# Side-chain swaps in a nanobody against a bacterial RNA-binding protein

The target was an RNA-binding protein from Alphaproteobacteria, possibly a single domain of it, and the binder was a nanobody (VHH).

Target sequence: MRLDNWLTRARFCKTRQQAHKIITGPGFRLNGRKIDKVHARVAEGDVLVMFHLGALAEIHVTTLPLRRGNADEARSCYIRKAV

Starting design: QVQLQESGGGLVQAGGSLRLSCAASGTTGNIDLAGWYRQAPGKEREFVAAITSDREALYADSVKGRFTISRDNAKNTVYLQMNSLKPEDTAVYYCAVFLNVPGRKGVVVYWGQGTQVTVSS

In silico complex, binder last:
Amino acid sequence: MRLDNWLTRARFCKTRQQAHKIITGPGFRLNGRKIDKVHARVAEGDVLVMFHLGALAEIHVTTLPLRRGNADEARSCYIRKAV
Amino acid sequence: QVQLQESGGGLVQAGGSLRLSCAASGTTGNIDLAGWYRQAPGKEREFVAAITSDREALYADSVKGRFTISRDNAKNTVYLQMNSLKPEDTAVYYCAVFLNVPGRKGVVVYWGQGTQVTVSS
């Protein structure tokens, strides 16, 4: 699944353009690696590292949603571990 | 193995300045992100600032415009310049380094022992 779609469907941002800013932002990592390609893909079991809710956090991807659901559905797509 | 040594803490009056330093030694070649957290008594540790190896900086909203993070990659040292200090900045400040470890999807964090910053009114 495209990472930018996942970020919007999991409610880390509202738009793909905002998702691209997250992906290229300082400290963003996918499975421990910095990525610059905004069309990168994500799978279940992948780990994102990003600045989220005022802290650096690990985001463990658990579900690839087919649509942008409500807030509860979005939170069910990942496990957050604050650093 | 990474070892961190903080320095530069102390007592200062409100409105004053301090400069914290954190020197990293040991296996420093895989340090990706370095920064500072702080913990006030009875509170959870909170993020303050971080800087990448490319010198891109991140700041907590509560310190933006007052604190400046920098790093000297040749010395493996990160600095936090703290200006316009307030009593609410009183905390133990911890240096943190974030490593990319082969085979790990997340990050490994090493913490310093902490340095006390006390801001009097």
């Amino acid at each position: 699944m495209r990472l930018d779609n996942w970020l919007t469907r999991a409610r880390f941002c509202k738009t793909r353009q905002q998702a691209h800013k997250i992906i290229t932002g300082p400290g963003f990592r996918l499975n421990g690696r910095k990525i610059d390609k905004v069309h990168a893909r994500v799978a279940e079991g992948d780990v994102l590292v990003m600045f989220h809710l005022g802290a650096l956090a690990e985001i463990h991807v658990t579900t690839l949603p087919l649509r942008r659901g409500n807030a509860d559905e979005a939170r069910s797509c990942y496990i957050r571990k604050a650093v | 193995q990474v070892q961190l040594q903080e320095s530069g803490g102390g007592l200062v009056q409100a409105g004053g300045s301090l400069r914290l330093s954190c020197a990293a030694s040991g296996t420093t070649g895989n340090i990706d992100l370095a920064g500072w957290y702080r913990q006030a008594p009875g509170k959870e540790r909170e993020f303050v600032a971080a800087i990448t190896s490319d010198r891109e900086a991140l700041y907590a909203d509560s310190v933006k415009g007052r604190f400046t993070i920098s790093r000297d990659n040749a010395k493996n040292t990160v600095y936090l310049q703290m200006n316009s200090l307030k009593p609410e900045d009183t905390a133990v400040y911890y240096c943190a380094v974030f490593l990319n470890v082969p085979g790990r999807k997340g990050v490994v964090v090493y913490w310093g022992q902490g340095t006390q910053v006390t801001v009097s009114s």

Residues are numbered sequentially along each chain, not by an antibody scheme, and swaps always refer to the binder. All structures and binding effects were predicted from modelled interfaces, not measured.

The starting design sat against several target loops and strands. In CDR1, D32 formed a salt bridge with target R29, and L33 rested on target L56. Framework F47 met target F51, while E56 and L58 of CDR2 lay against target P26.

In CDR3, F98 touched target L56 and V83, N100 touched target G32, and V107 made a backbone hydrogen bond to target E58. K105 lay along target N31 and V47 and hydrogen-bonded to the backbone at target G32 and G45.

1. The first trial was L33→S + E56→D, replacing residues that rested on target L56 and P26, respectively. The pair was a predicted loser for binding and was discarded. S33 only grazed target R29, and D56 only grazed target P26. Shortening both side chains probably gave up more packing than a new salt bridge from binder D54 to target K34 could repay.

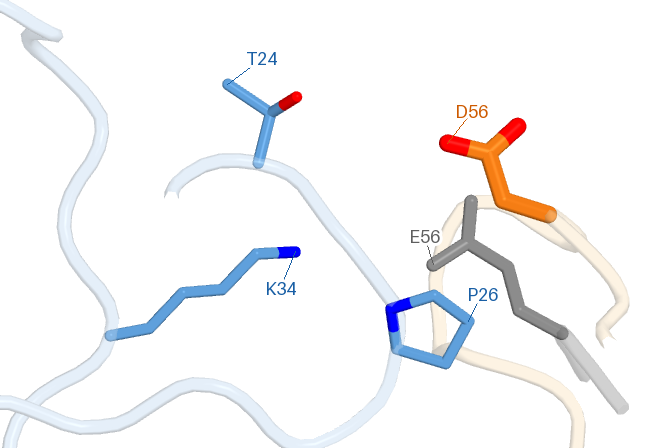
E56→D beside target T24, P26 and K34, with the old side chain gray, the new one orange and target residues blue. Dashes in these pictures mark polar contacts in a single prediction; the text goes by what most predictions agree on, which may be fewer bonds.

2. L58→A + G106→R replaced a leucine on target P26 and a glycine skimming target V47 and E58. This variant was predicted to bind more loosely and was dropped. A58 met target F51 instead, and binder E56 also left target P26. R106 lay on target V47, E58 and H60, forming a salt bridge with the glutamate but approaching the like charge of target K81. Uncovering the proline may have been the main cost.

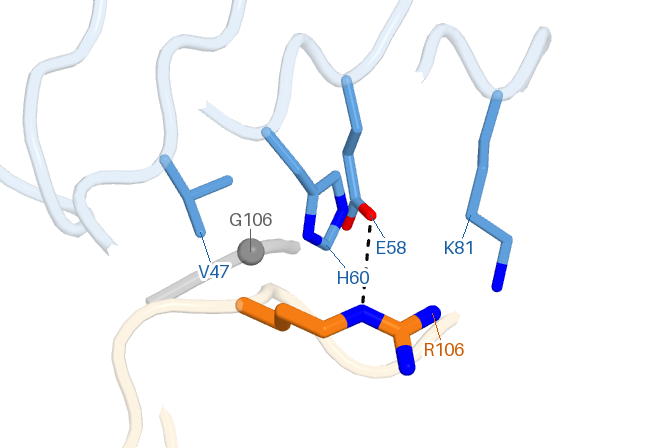
G106→R with target V47, E58, H60 and K81.

3. L33→Q + E56→S altered the starting contacts with target L56 and P26. Predicted recognition of the target was poorer, so the starting design stayed. S56 still reached target P26 and binder V109 gained target V83, but Q33 lay against target G27. Both polar replacements at position 33 had left target L56, suggesting that this nonpolar neighbor favored a hydrophobic partner.

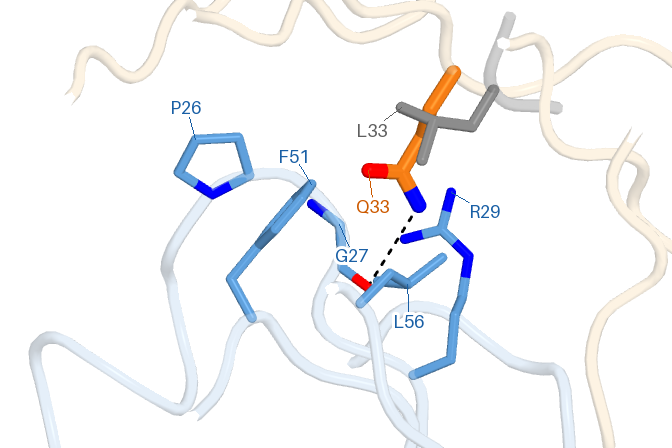
L33→Q with target P26, G27, R29, F51 and L56.

4. In D54→K + F98→W, the aspartate had brushed target K34 and the phenylalanine had touched target L56 and V83. Computed affinity was neither clearly raised nor lowered, and neither swap was kept. K54 found no steady partner, W98 preserved the phenylalanine's contacts, and binder V107 and V109 reached target V83. The larger ring apparently fitted, though a gain from one swap could have masked a loss from the other.

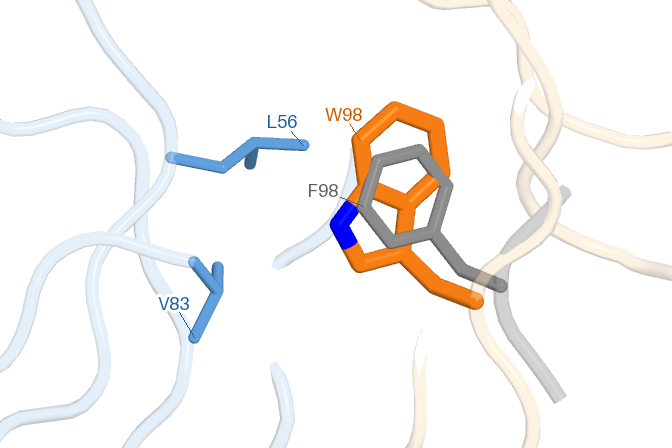
F98→W with target L56 and V83.

5. D54→E + V107→L lengthened the acid near target K34 and the residue whose backbone bonded to target E58. The pair was a predicted winner and became the running best. E54 formed a salt bridge with target R29 and lay against target K34, while L107 kept the backbone bond and reached target V49. Extra reach plausibly helped at either site, bringing acid to base and hydrocarbon to hydrocarbon.

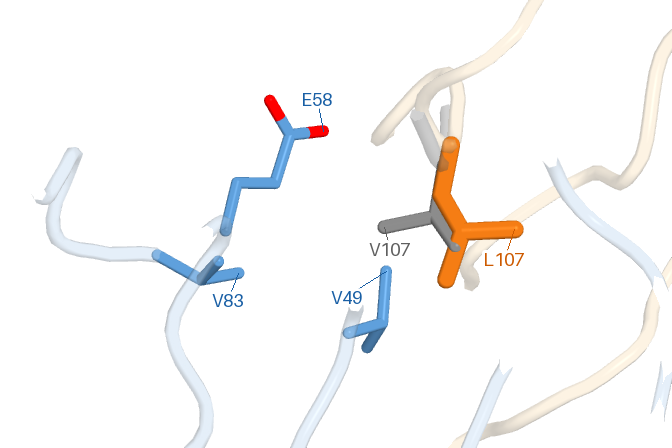
V107→L with target V49, E58 and V83.

6. Next came L33→I + E56→R + G106→S. L33 had rested on target L56, E56 had touched target P26 and paired with target K34, and G106 had skimmed target V47 and E58. The variant was predicted to bind more tightly, and all three swaps were carried forward. I33 retained target L56, and S106 made only light contact. R56 lay along target G25 and P26 and hydrogen-bonded to the backbone of target T24. That fit may have offset the like charge of target K34, although no swap was tested alone.

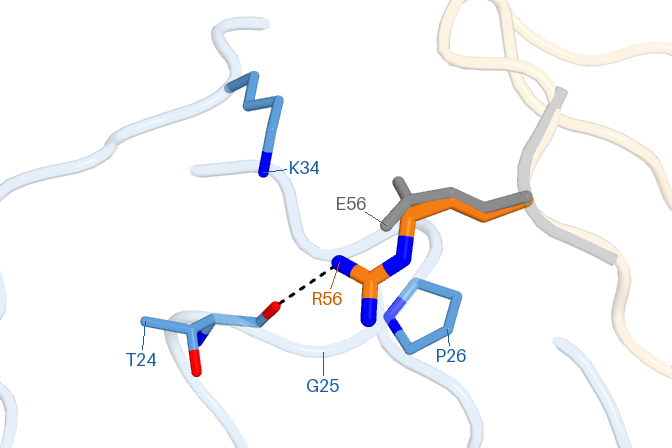
E56→R with target T24, G25, P26 and K34.

7. D32→G + E54→S + Y59→F removed two acids paired with target R29, of which E54 also touched target K34, and changed a tyrosine at the edge of target F51. Predicted recognition was far poorer, and the variant was rejected. No reliable pose emerged, so new contacts could not be assigned. Withdrawing both acids from a basic patch was a plausible cause.

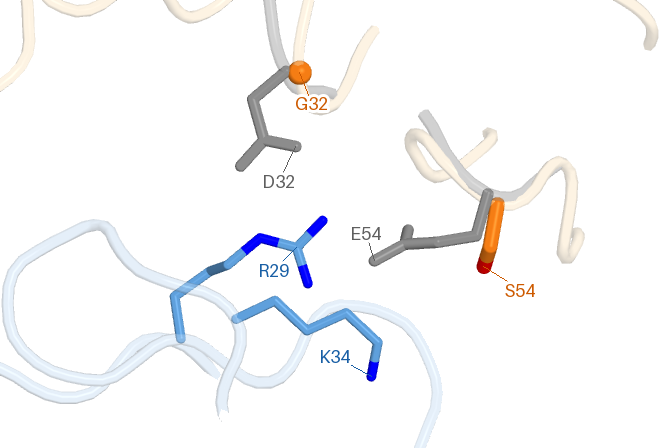
E54→S and D32→G with target R29 and K34, the variant laid onto the earlier design's pose.

8. R56→F + K105→N replaced the arginine on the target's T24–P26 stretch and a lysine that touched target N31 and V47, hydrogen-bonded to target G32 and G45, and now paired with target D46. Modelled affinity fell sharply, and neither swap was kept. F56 retained only target P26, and N105 only target N31 and V47. Binder S106 gained target V47, but F47 left target L56 and L107 lost its backbone bond. The stripped polar anchors probably explained much of the fall.

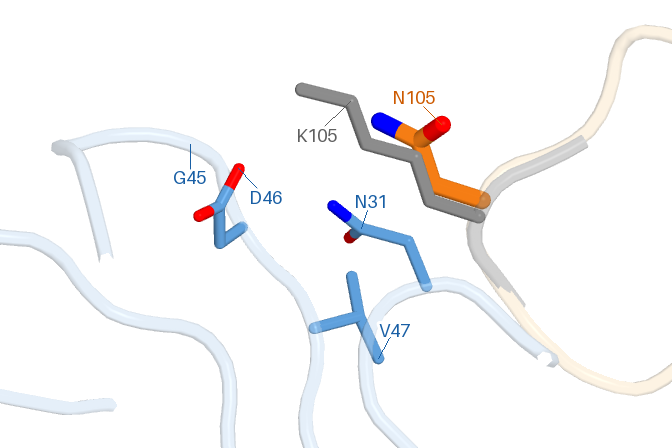
K105→N with target N31, G45, D46 and V47.

9. R56→I + Y59→V changed the arginine bonded to target T24 and the tyrosine brushing target F51. This pair was a predicted loser and was set aside. I56 touched only target P26, V59 had no steady partner, and binder F47 lost target L56. Isoleucine cannot donate a side-chain hydrogen bond, which may have mattered here.

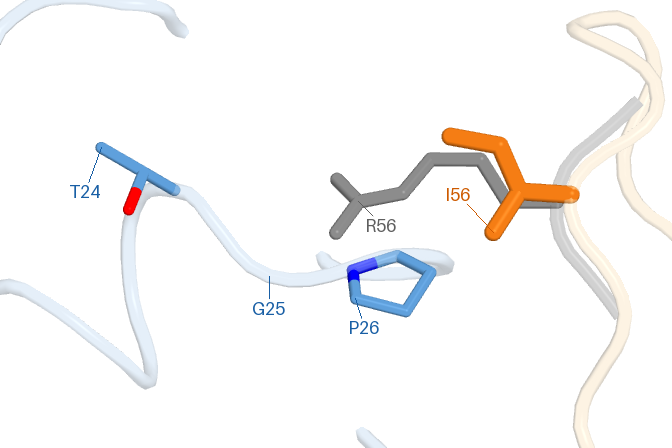
R56→I with target T24, G25 and P26.

10. In T52→V + L107→F, the threonine had lightly touched target P26, G27 and R29, while the leucine had met target V49 and E58. Binding was predicted to loosen, so the running best stood. V52 settled on target P26 and G27 and made a backbone bond to target R29, against which F107 and binder I33 also pressed. However, E54 lost its salt bridge to that arginine, and R56 lost its bond to target T24. The added packing seemed to disturb more useful polar contacts.

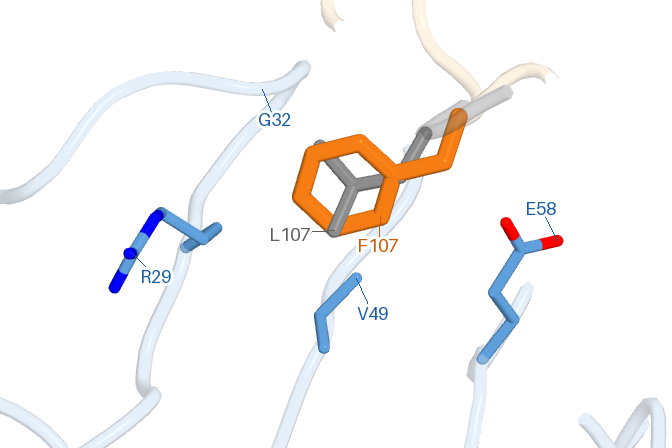
L107→F with target R29, G32, V49 and E58.

11. A34→M + F98→L changed an alanine with no steady target contact and a phenylalanine on target V83. Predicted recognition was better, and this variant became the running best. M34 remained without a partner, L98 kept target V83, and binder L107 lost its backbone bond to target E58. These contacts did not explain the gain.

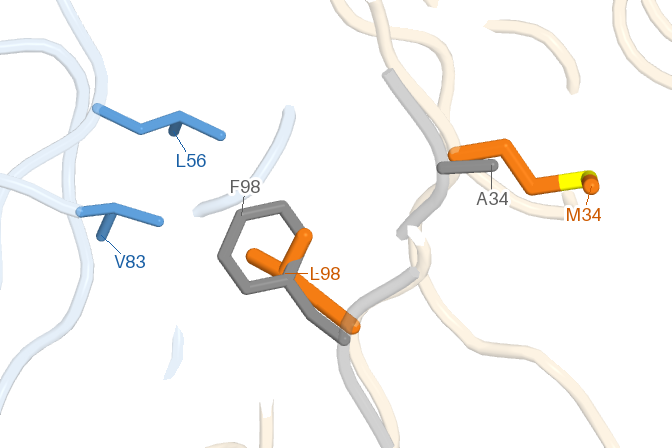
F98→L and A34→M with target L56 and V83.

12. L98→I + S106→A altered the contact with target V83 and a serine skimming target V47, E58 and H60. Computed affinity was lowered, and both swaps were dropped. I98 merely brushed target L56, and A106 stayed peripheral. Binder L107 regained target E58, but Y37 lost a hydrogen bond to the backbone of target V83, and F47 and L58 left target L56. Isoleucine's branching near the backbone may have unsettled this hydrophobic cluster.

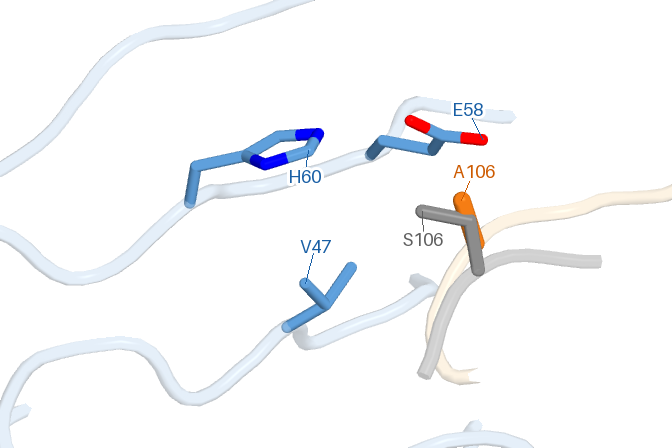
S106→A with target V47, E58 and H60.

13. R55→L + N100→S replaced an arginine without a steady partner and an asparagine that touched target G32 and bonded to its backbone. The pair was neutral for predicted binding and was not adopted. L55 also had no partner, while S100 kept the hydrogen bond with less packing. A small hydroxyl side chain apparently sufficed.

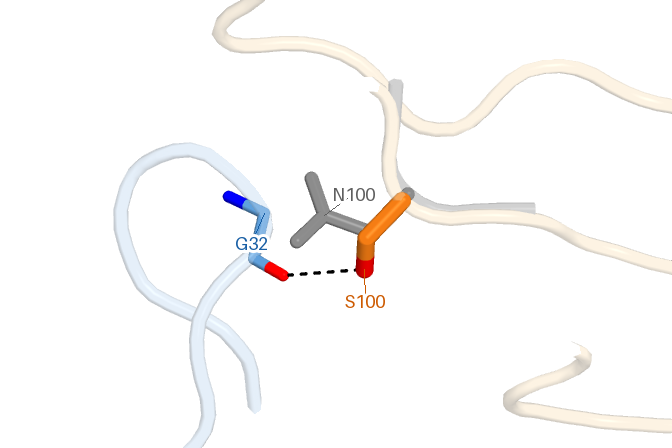
N100→S with target G32.

14. N30→P + N100→S combined the same swap beside target G32 with a change at a CDR1 residue lacking steady target contact. The variant was predicted to bind much like the running best, which stayed. P30 made no lasting contact and S100 again held the hydrogen bond, supporting the idea that either serine or asparagine could serve.

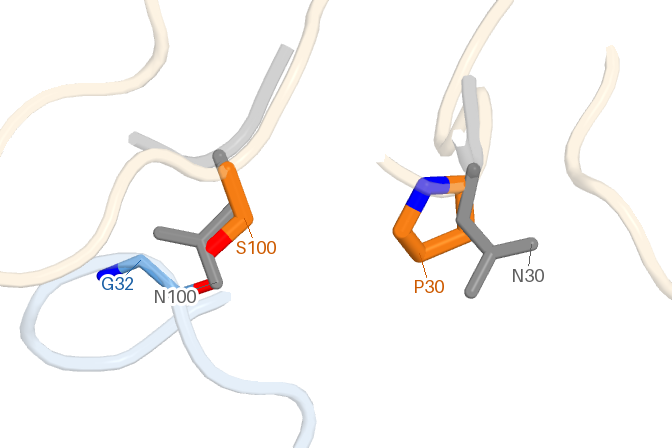
N100→S and N30→P with target G32.

15. D32→E + Y59→F changed the acid paired with target R29 and the ring brushing target F51. Predicted recognition was intact but no better, so neither swap was kept. Both contacts survived. Binder I33 met target L56 and L107 met target G32, while E54 lost a salt bridge to target K34. The tolerance of F59 here pointed to the missing acids as the likelier problem in trial 7.

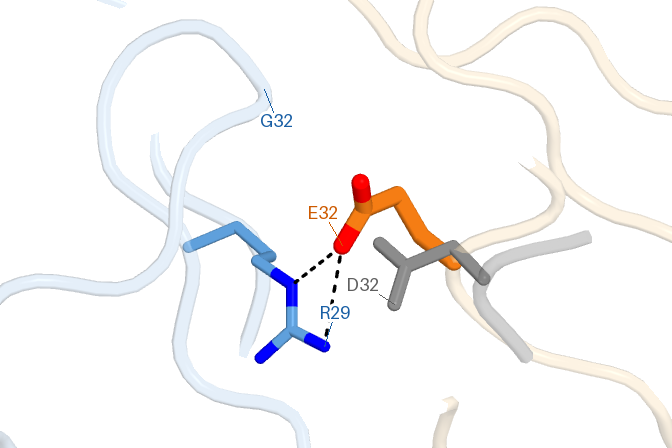
D32→E with target R29 and G32.

16. T52→S + R56→V + Y59→V shortened residues near target G27, on target T24 and P26, and beside target F51, respectively. Modelled affinity dropped steeply, and the variant was discarded. S52 only grazed target R29, V56 kept only target P26, and V59 lost contact, although binder L107 recovered its backbone bond. Every replacement of R56 had forfeited the bond to target T24, a likely contributor, but always alongside other swaps.

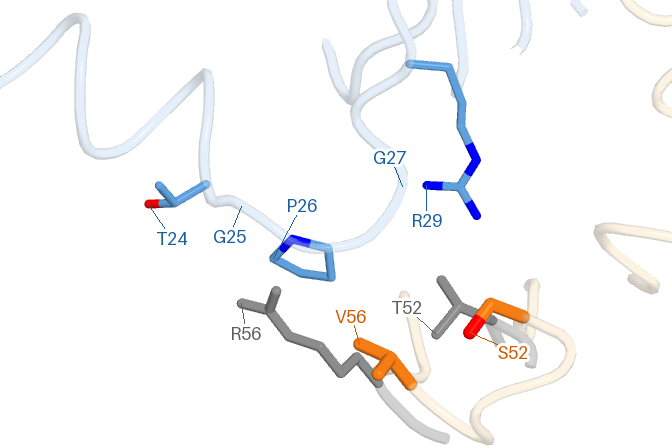
R56→V and T52→S with target T24, G25, P26, G27 and R29.

17. A50→S + S106→R changed light contacts with target L56 and with target V47, E58 and H60. The pair was predicted to be neutral and was left behind. S50 stayed marginal, while binder T52 gained target P26 and L107 gained target G32. R106 again paired with target E58 near target K81, whose repulsion may have cancelled the benefit. This result cast more suspicion on L58→A in trial 2.

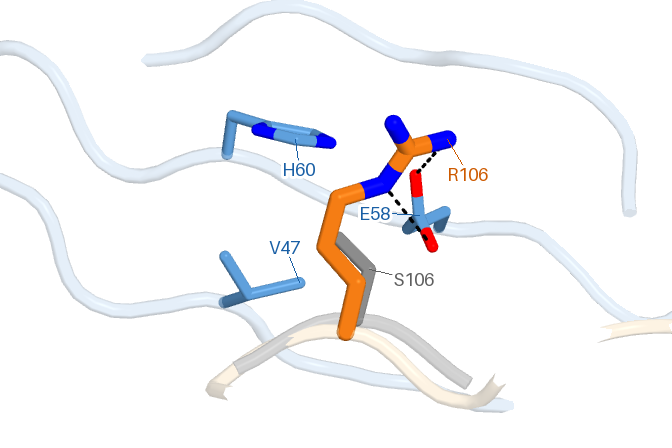
S106→R with target V47, E58 and H60.

18. E54→L + S106→L replaced the acid paired with target K34 and the serine skimming target V47, E58 and H60. Binding was predicted to be looser, and the running best remained. L54 had no steady partner, and L106 rested on target V47. Binder D32 took up target K34 and T52 reached target P26, but these gains apparently did not make up for having less negative charge at the basic patch.

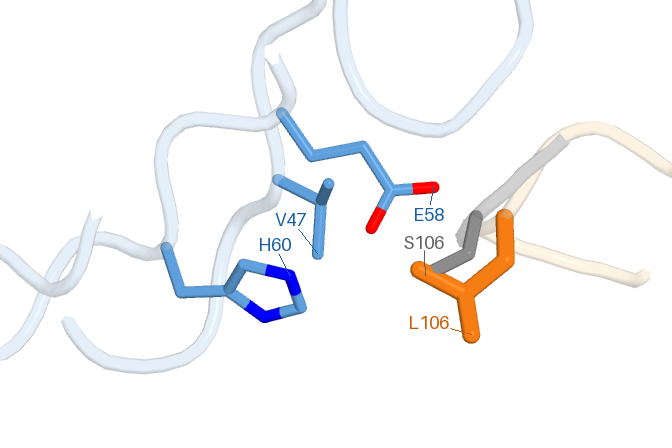
S106→L with target V47, E58 and H60.

19. T52→I + R104→G altered a threonine lightly touching target P26, G27 and R29 and an arginine brushing target N31. Predicted recognition was far poorer, and the pair was rejected. I52 pressed on target P26 and G27, and G104 grazed target N31 and G32. Binder L107 regained its backbone bond, but F47 left target L56. Crowding at position 52 or a more flexible CDR3 might have contributed, though the contacts did not account for so large a loss.

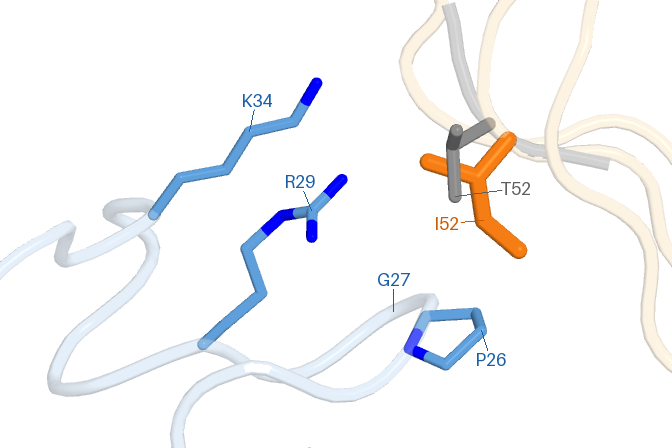
T52→I with target P26, G27, R29 and K34.

The overall best was the design from trial 11, carrying L33→I + A34→M + D54→E + E56→R + F98→L + G106→S + V107→L. It was predicted to bind far better than the starting design, with a confidently modelled interface.

Final design: QVQLQESGGGLVQAGGSLRLSCAASGTTGNIDIMGWYRQAPGKEREFVAAITSERRALYADSVKGRFTISRDNAKNTVYLQMNSLKPEDTAVYYCAVLLNVPGRKSLVVYWGQGTQVTVSS

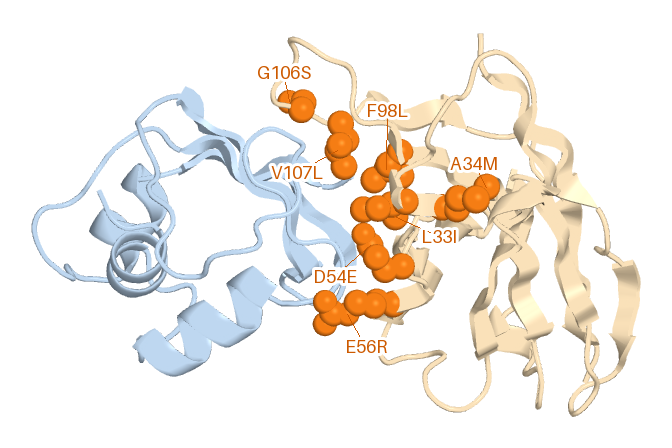
The whole final complex, with the target pale blue, the binder pale orange and side chains that differ from the start as orange spheres.

For this target, the predictions favored polar anchors alongside hydrophobic packing. Target R29 and K34 suited acids at binder positions 32 and 54. Binder R56 supplied length and a hydrogen-bond donor for the backbone of target T24, while K105 paired with target D46 and bonded to the backbone at target G32 and G45. Asparagine or serine at binder position 100 also served target G32.

The favored packing placed binder F47 and L58 on target F51 and L56, with L58 also covering target P26. Binder Y37 and L98 held target V83, and L107 reached target V49. Binder position 33 appeared to prefer a hydrophobic side chain, while enlarging S106 brought no evident benefit.

The predictions argued against removing the acids, replacing R56 with a hydrophobe, shortening binder K105 or L58, and changing T52. They also disfavored variants with isoleucine at binder position 98, phenylalanine at 107 or valine at 59. Because every trial combined swaps, these preferences remained inferences about individual positions.